# Mutating a minibinder against an HTH marR-type protein

The target is an HTH marR-type domain-containing protein from Actinomycetes.

Target sequence: MATSRDLPQDRLAIGQLLVRLLREFRDDLAAPRTAAGYGDIREPHFQIFGNIRMGGVRLTELAERAQLSLAATSGLVNDLAAMGYVTRRPDPVDGRAKLIELTERGRGLMAVAGDRVADMERRWSELVGRKDFAQMTLTMQRLLDELNPKDSRG

Starting binder, 63 residues: SKLLDDLTVFEIYFGPAMAYNRLQNGSSPEEIEKYKKTVREFIEVAKKQGDKIAVKYLERYLQ

Computed backbone of the complex, before any changes:
């Protein structure tokens, strides 16, 4: 049986790097939400929420952006609406369709999250060196652009 | 309403934070001015839309 001494020991495989760094990001970002009065929101709700267009979004587009089923997206949107972070309004172009949009409470949540992201990136850059952190994020962005040439801006 | 309405929540609220930290890491004067110009444009759009929360948030990242 192979042991850890038989494998490269200089880093984790790329998939494990991504999973662990995403977990660190999510955990760090979640900490201030409770303190600011947004403790009812959970990670799946936050991920849906971040994909809402500021002018409103239809459920089908939101599901596509979030890479979730329509049913899963609908459930998360219902929760967000019940918690007061989003509302539904008739689409002015097609009154039978609904647009999902942020409430004032939803915008307040995101201001807290944005401030935390700024602080977290500063702290993380200090851990590994500011130039190394900046290069890492730029290289990650370049990789994403190469993997999805038509989707470089989202 | 057009520019701000087309951006996602993530783009509006995380974009300035990322740019701010990049500016701290040796950005050129041209890059800094371009960033500040973009943030000022977002503020003006948010003001026209009456979005006080977005204005207050974005102003913190303009200095």
């Amino acid at each position: 049986m192979a042991t850890s001494r038989d494998l490269p020991q200089d880093r984790l495989a790329i998939g494990q790097l991504l999973v662990r760094l995403l977990r660190e990001f999510r955990d760090d970002l979640a900490a201030p939400r409770t303190a600011a009065g947004y403790g009812d929101i959970r990670e799946p709700h936050f991920q849906i929420f971040g994909n809402i267009r500021m002018g409103g979004v239809r459920l089908t587009e939101l599901a596509e952006r979030a890479q979730l089923s329509l049913a899963a997206t609908s459930g998360l949107v219902n929760d967000l609406a019940a918690m007061g972070y989003v509302t539904r309004r008739p689409d002015p172009v097609d009154g039978r369709a609904k647009l999902i949009e942020l409430t004032e409470r939803g915008r307040g949540l995101m201001a807290v999250a944005g401030d935390r992201v700024a602080d977290m990136e500063r702290r993380w850059s200090e851990l590994v060196g500011r130039k190394d952190f900046a290069q890492m994020t730029l290289t990650m962005q370049r990789l994403l652009d190469e993997l999805n040439p038509k989707d470089s801006r989202g | 309403s057009k520019l701000l309405d087309d951006l996602t929540v993530f783009e509006i609220y995380f974009g300035p934070a990322m740019a701010y930290n990049r500016l701290q890491n040796g950005s050129s004067p041209e890059e800094i001015e371009k960033y500040k110009k973009t943030v000022r444009e977002f503020i003006e759009v948010a003001k026209k839309q009456g979005d006080k929360i977005a204005v207050k948030y974005l102003e913190r990242y303009l200095q």

All structures and binding outcomes here are computed predictions, with no experimental measurements behind them.

## Candidate 1: F14L

The F14L variant's predicted grip on the target is about as tight as before. In the binder's first helix, F14 lies against target F46, M110, A113, G114 and V117. Leucine keeps only M110 and V117, so a smaller hydrophobic group appears sufficient. With nothing gained, the starting design remains the best so far.

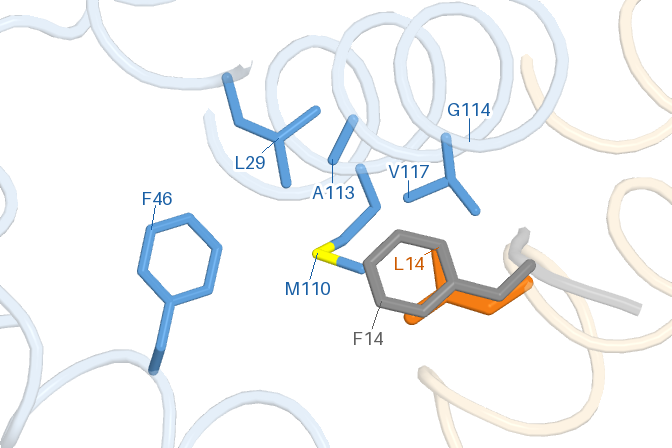
F14L near target F46, M110 and V117, with the old side chain gray, the new one orange and target residues blue. Throughout, dashed lines are the polar contacts of just the one model drawn; only those that persist from model to model count as bonds in the text.

## Candidate 2: E11W, Y13S and N21L

Predicted affinity for this variant drops sharply, and it is set aside. All three positions are in the first helix. E11 has no steady contact, Y13 covers target M110 and A111, and N21 hydrogen-bonds to the backbone of target A118. Serine gives up the ring and leucine the polar amide, but the variant has no reliable pose and the blame cannot be divided.

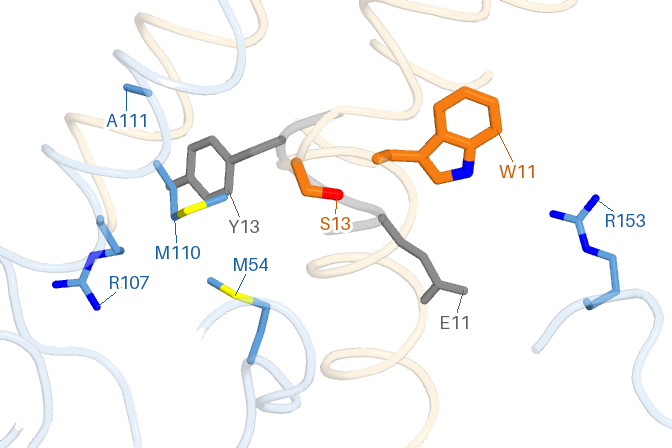
Y13S and E11W laid onto the earlier pose, with target M54, R107, M110 and A111.

## Candidate 3: D5N

The D5N variant's modelled affinity seems the same as that of the best design so far. Binder loop residue D5 makes a backbone hydrogen bond with target G55. Asparagine preserves it and adds some packing against G55, suggesting that the negative charge is dispensable. D5 stays.

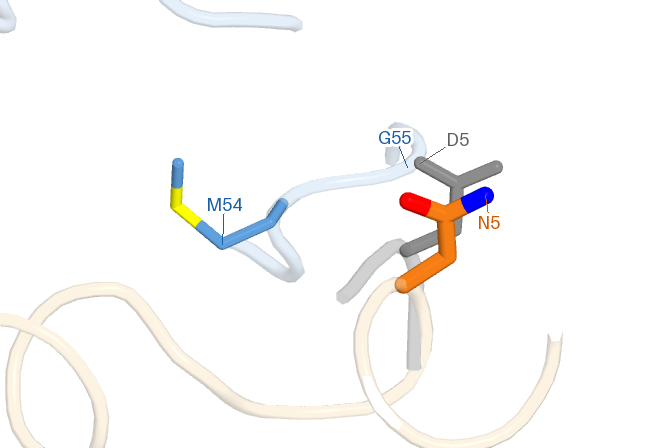
D5N beside target M54 and G55.

## Candidate 4: Y61D

The Y61D variant's computed hold on the target is far looser. From the binder's third helix, Y61 hydrogen-bonds to target D115 and rests on A118. Aspartate would remove the ring and bring a negative charge toward D115, which may explain why no dependable pose emerges. Y61 is retained.

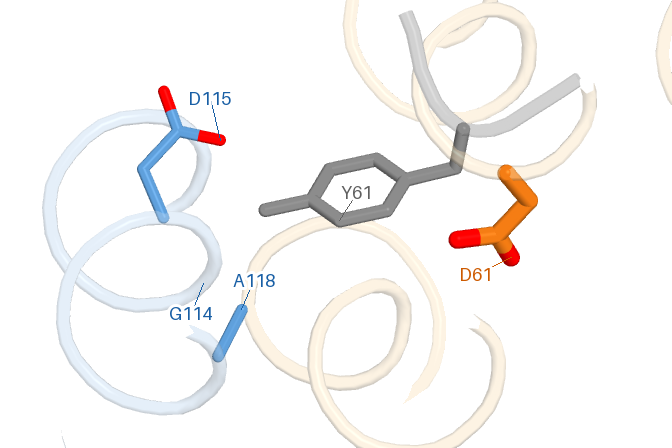
Y61D laid onto the earlier pose, with target G114, D115 and A118.

## Candidate 5: V9A, F10L and Y61E

Predicted affinity falls steeply, and none of these mutations is kept. Binder V9 nestles among target F49, G50, I52, M54, L102 and M110, while F10 touches F46, G50 and M110. The variant's placement is uncertain. Alanine probably underfills the V9 pocket, and glutamate repeats the acidic substitution near target D115, but neither effect is isolated here.

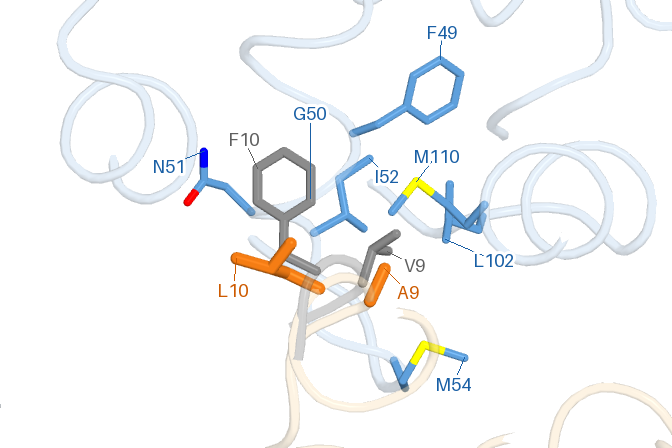
V9A and F10L among target F49, G50, I52, M54, L102 and M110.

## Candidate 6: E11K, D51A and R60K

Compared with the best design so far, this variant appears in the model to have much lower affinity. Binder loop residue D51 forms a salt bridge with target R107, and R60, in the third helix, forms one with target D115. Alanine cannot maintain its bridge, lysine changes the reach of the other, and E11K reverses a charge. No convincing pose separates these effects, and all are discarded.

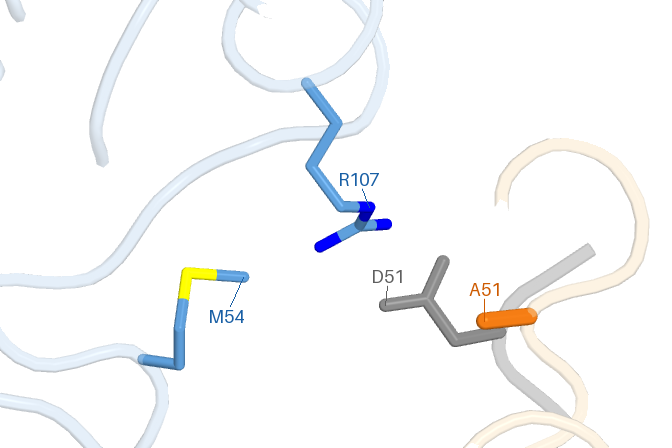
D51A laid onto the earlier pose, beside target M54 and R107.

## Candidate 7: F10T, A17I and N21Q

This variant's predicted grip is looser than before, so it is dropped. Along the first helix, threonine replaces the ring lying on target F46, G50 and M110, while larger side chains replace A17 and N21, both of which meet target A118. Crowding near A118 is conceivable, though without a trustworthy pose the cause stays open.

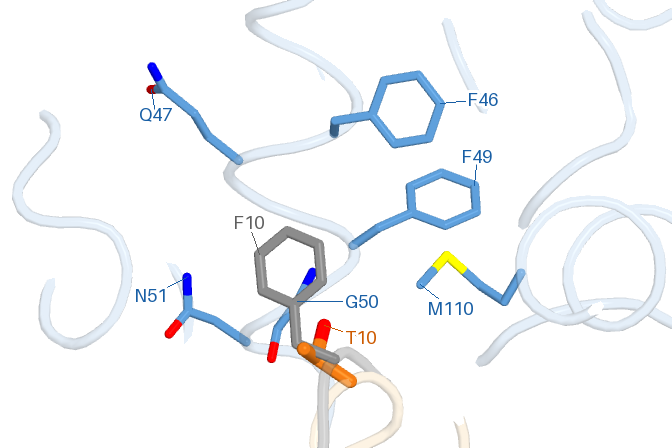
F10T with target F46, G50, N51 and M110.

## Candidate 8: Q49A

Predicted affinity for the Q49A variant stays about the same. Q49, in the binder's second helix, has no persistent target contact, and alanine only grazes target M54. Binder F10 also loses touch with target F46 at no evident net cost. Q49 stays.

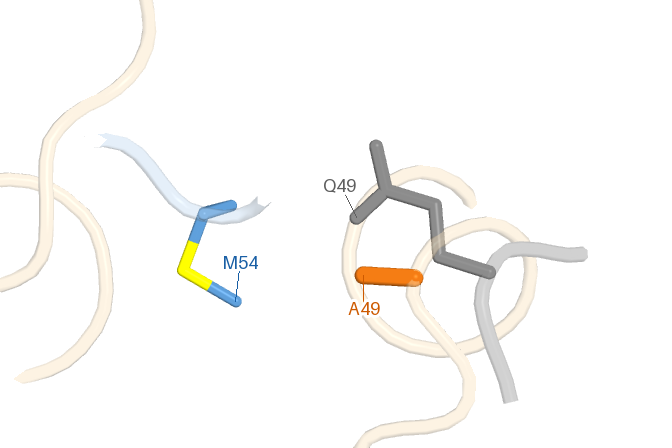
Q49A near target M54, with the old binder laid onto the new pose.

## Candidate 9: D5L

The D5L variant's computed affinity seems lower than that of the best design so far, and its pose is unreliable. Leucine could in principle make the same backbone bond to target G55. Since aspartate and asparagine both work, this loop position may prefer a polar side chain, perhaps for solvation or loop shape. The mutation is not kept.

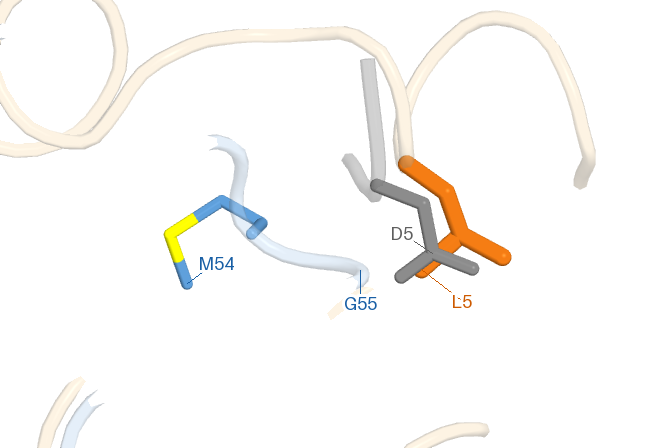
D5L beside target M54 and G55.

## Candidate 10: D5E

The D5E variant's modelled grip is neither tighter nor looser. The backbone bond to target G55 survives, consistent with this position accepting polar residues of different lengths. Elsewhere, binder N21 gains packing on target A118 and binder T8 loses it on target N51. The starting design is still the best so far.

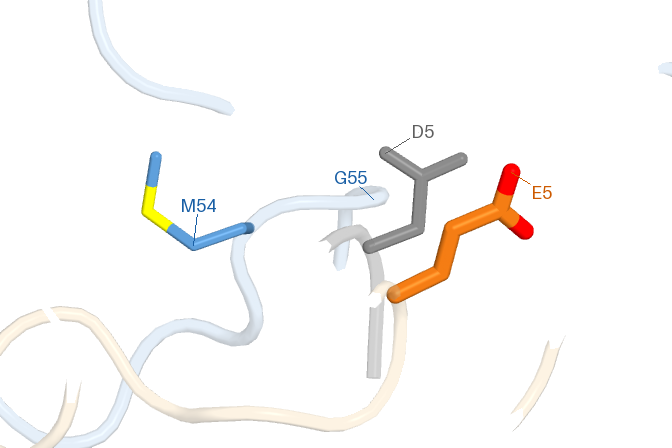
D5E next to target M54 and G55.

## Candidate 11: L7Y

Predicted affinity for L7Y is essentially unchanged. This binder loop residue bonds to target M54 through its backbone, which tyrosine does equally well, and the ring finds no partner. Binder T8 and F10 slip away from target N51 and F46, respectively, without apparent penalty. L7 stays.

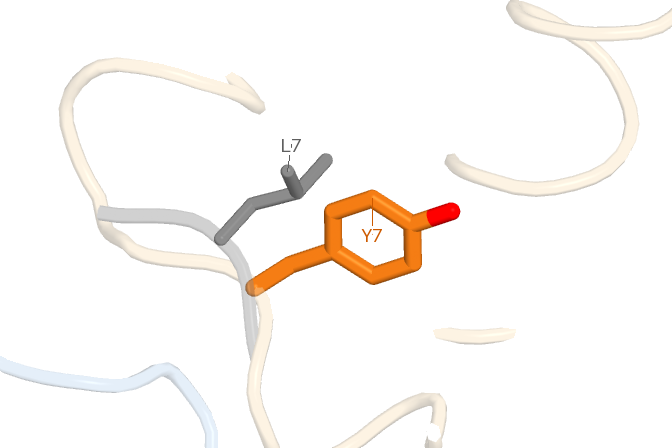
L7Y, with no target residue close enough to be drawn.

## Candidate 12: M18V, N21R and Y57R

Set against the best design so far, this variant has higher modelled affinity. In the first helix, V18 keeps methionine's contact with target E121 and adds A118. R21 trades the hydrogen bond to A118 for packing, although it comes close to the like-charged target R122. In the third helix, R57 still touches target A111, gives up tyrosine's packing on G114 and D115, and forms a salt bridge with D115.

Arginine plausibly suits this acidic stretch of target helix, but no single mutation can take the credit. The gain comes despite lost contacts, including binder F10's backbone bond to target G50. All three mutations are carried forward.

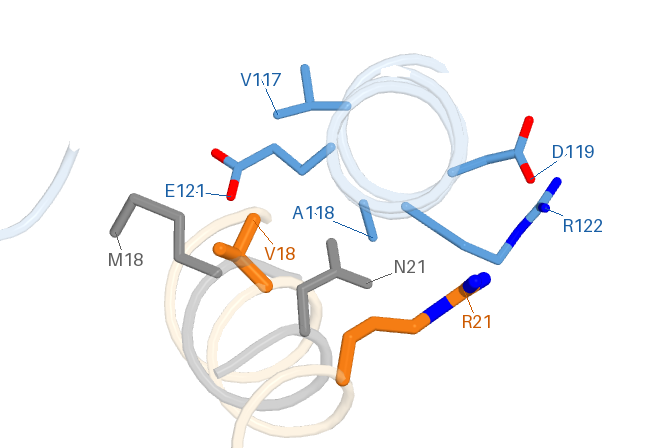
N21R and M18V along target V117, A118, D119, E121 and R122.

## Candidate 13: F10V

The F10V variant's predicted grip is tighter, making it the best design so far. At this stage F10 touches target G50 and M110, and valine keeps only G50. Further along the binder, N25 gains a hydrogen bond to target R130. A compact side chain may let the helix seat better, though the local contacts do not explain the gain. Leucine and threonine appeared here only alongside other mutations, so they say little about size.

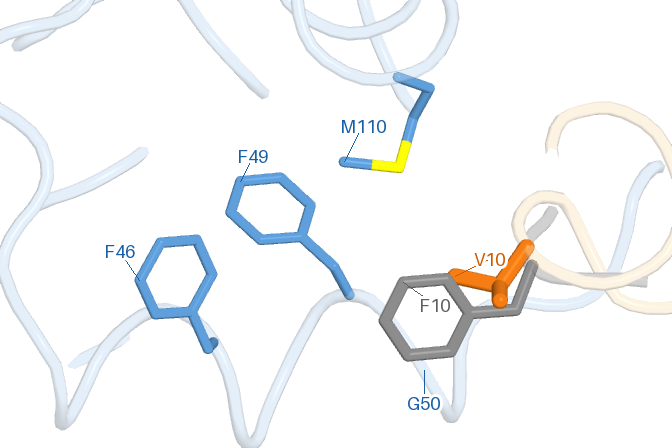
F10V with target F46, F49, G50 and M110.

## Candidate 14: D51S

Predicted affinity for D51S goes far down, and no well-defined pose remains. Binder D51 lies against target M54 and R107 and pairs with the arginine's charge. Serine is polar but short and neutral. This single mutation suggests that the salt bridge matters, in keeping with the earlier variant containing D51A. D51 is retained.

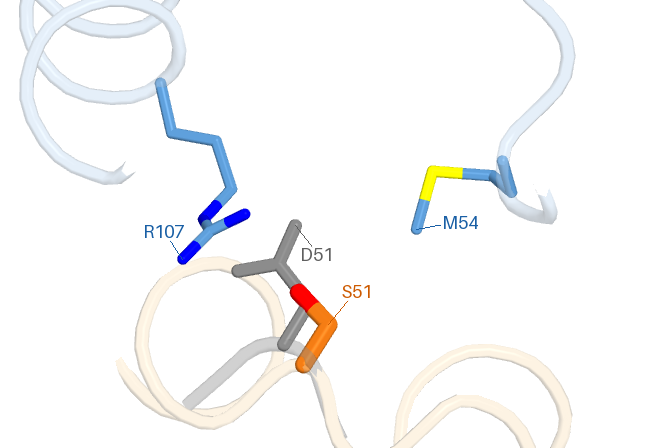
D51S laid onto the earlier pose, near target M54 and R107.

## Candidate 15: Y13S

The Y13S variant's computed affinity looks much lower than that of the best design so far. Binder Y13 now spreads across target R107, M110 and A111. Serine keeps a hydroxyl but cannot cover that surface, and the model finds no secure placement. Losing the ring is thus costly by itself and may have contributed to the result for candidate 2. Y13 stays.

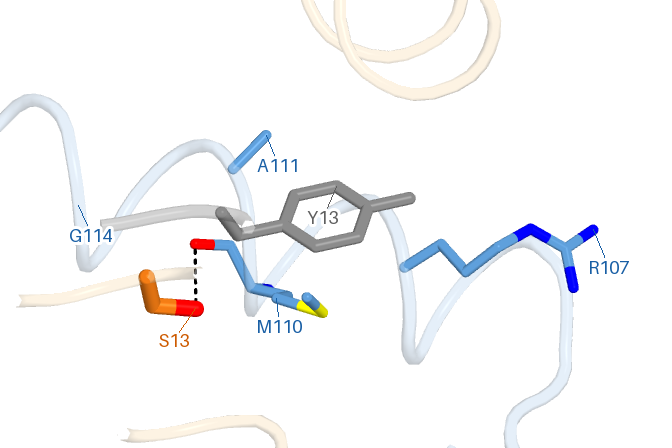
Y13S with target R107, M110, A111 and G114.

## Candidate 16: I12V

The I12V variant's modelled hold on the target is firmer, and it becomes the best design so far. Both isoleucine and valine pack against target M54 from the first helix. Shedding a methylene group may ease the fit, but the unchanged contact offers no clear explanation.

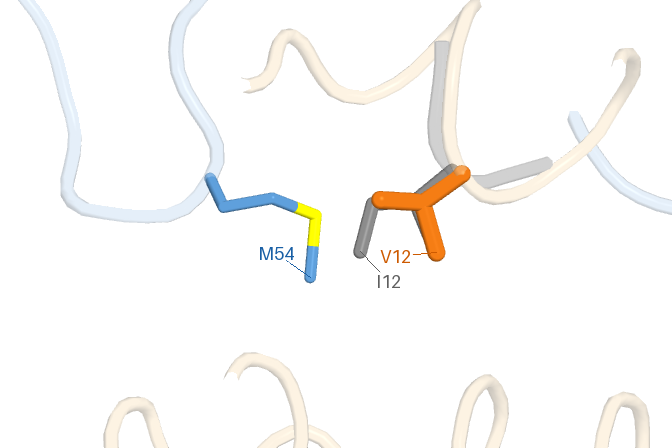
I12V against target M54.

## Candidate 17: E44I

Predicted affinity for E44I holds level. Neither glutamate nor isoleucine makes a lasting target contact from this position in the binder's second helix, so the added hydrophobic surface presumably has nothing to engage. E44 is kept.

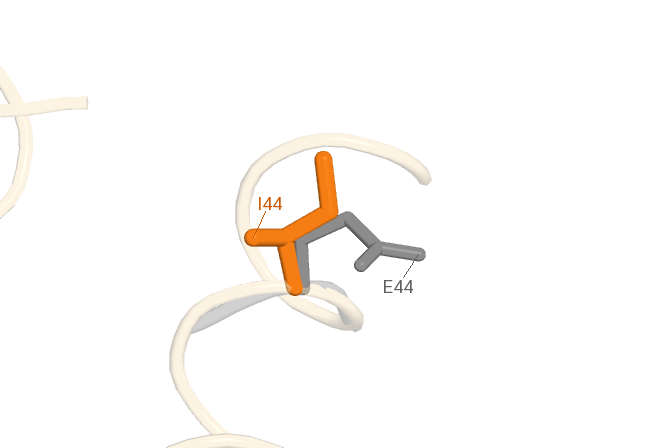
E44I, with no target residue near enough to appear.

## Candidate 18: F14Y, R21E and V45F

Relative to the best design so far, this variant has far lower predicted affinity and is not adopted. Y14 keeps phenylalanine's contacts with target M110, A113, G114 and V117. In the second helix, F45 touches target M54 as valine did, while binder Q49 loses a contact it has acquired with target G55.

Binder R21 by now forms a salt bridge with target D119. Glutamate forfeits this and packs on A118 and R122, so removing the like-charge encounter with R122 does not rescue the variant. The lost bridge, a poorly accommodated hydroxyl at 14 or excess bulk at 45 could each contribute.

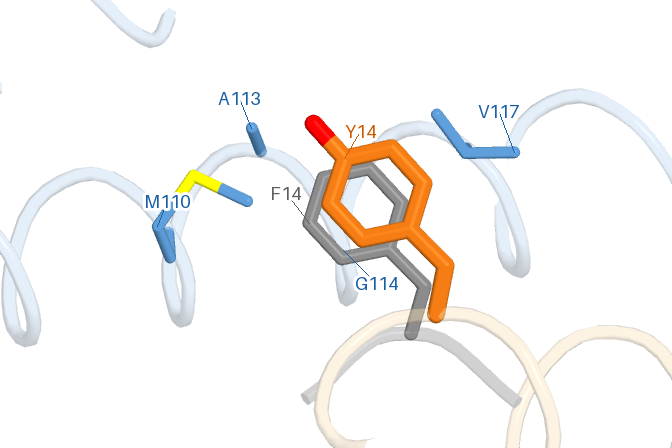
F14Y against target M110, A113, G114 and V117.

## Candidate 19: T8V

The T8V variant's predicted grip is much looser, with no credible pose, and T8 stays. Binder T8 only brushes target G50, I52, R53, M54 and R65, so its contacts hardly account for the loss. It sits just before the first helix, where a threonine hydroxyl often caps exposed backbone amides. Valine cannot do this and may unsettle the neighboring binding residues.

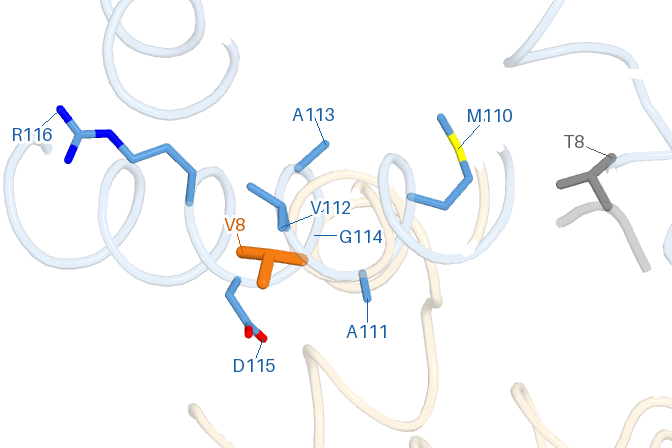
T8V laid onto the earlier pose, with target residues M110 through R116.

## The final design

The best design overall is candidate 16, carrying F10V, I12V, M18V, N21R and Y57R. It is predicted to bind far better than the starting design, with a confidently modelled interface.

Final sequence: SKLLDDLTVVEVYFGPAVAYRRLQNGSSPEEIEKYKKTVREFIEVAKKQGDKIAVKRLERYLQ

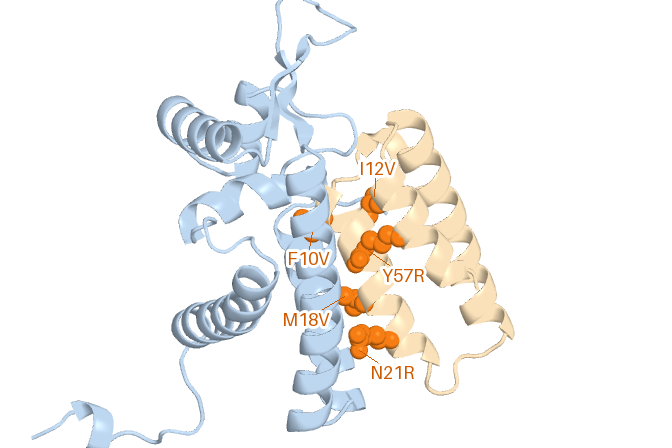
The final complex, with the target pale blue, the binder pale orange and side chains that differ from the start as orange spheres.

## What this target wants from a binder

The predictions favor a hydrophobic first helix anchored beside the target's I52–G55 loop. Binder L7 and V9 make backbone bonds to target M54 and I52, and V9 fills the pocket lined by I52, M54, L102 and M110. Compact valines are favored at binder positions 10 and 12. Position 13 needs a broad side chain such as tyrosine over target R107, M110 and A111, while 14 accepts phenylalanine or leucine against M110 and V117.

Around this core, the models favor complementary charges. Binder D51 pairs with target R107, with binder I53 packed alongside. Binder R57, R21 and R22 meet target D115, D119 and E121, respectively, and binder D6 pairs with target R53. The support for R21, R57 and the nearby V18 is collective, and positions 6, 22 and 53 were never varied.

The predictions argue against serine at binder positions 13 or 51, an acidic residue at 61, leucine at 5, and valine in place of the likely helix cap T8. The substitutions tried at 7, 44 and 49 offer no predicted gain.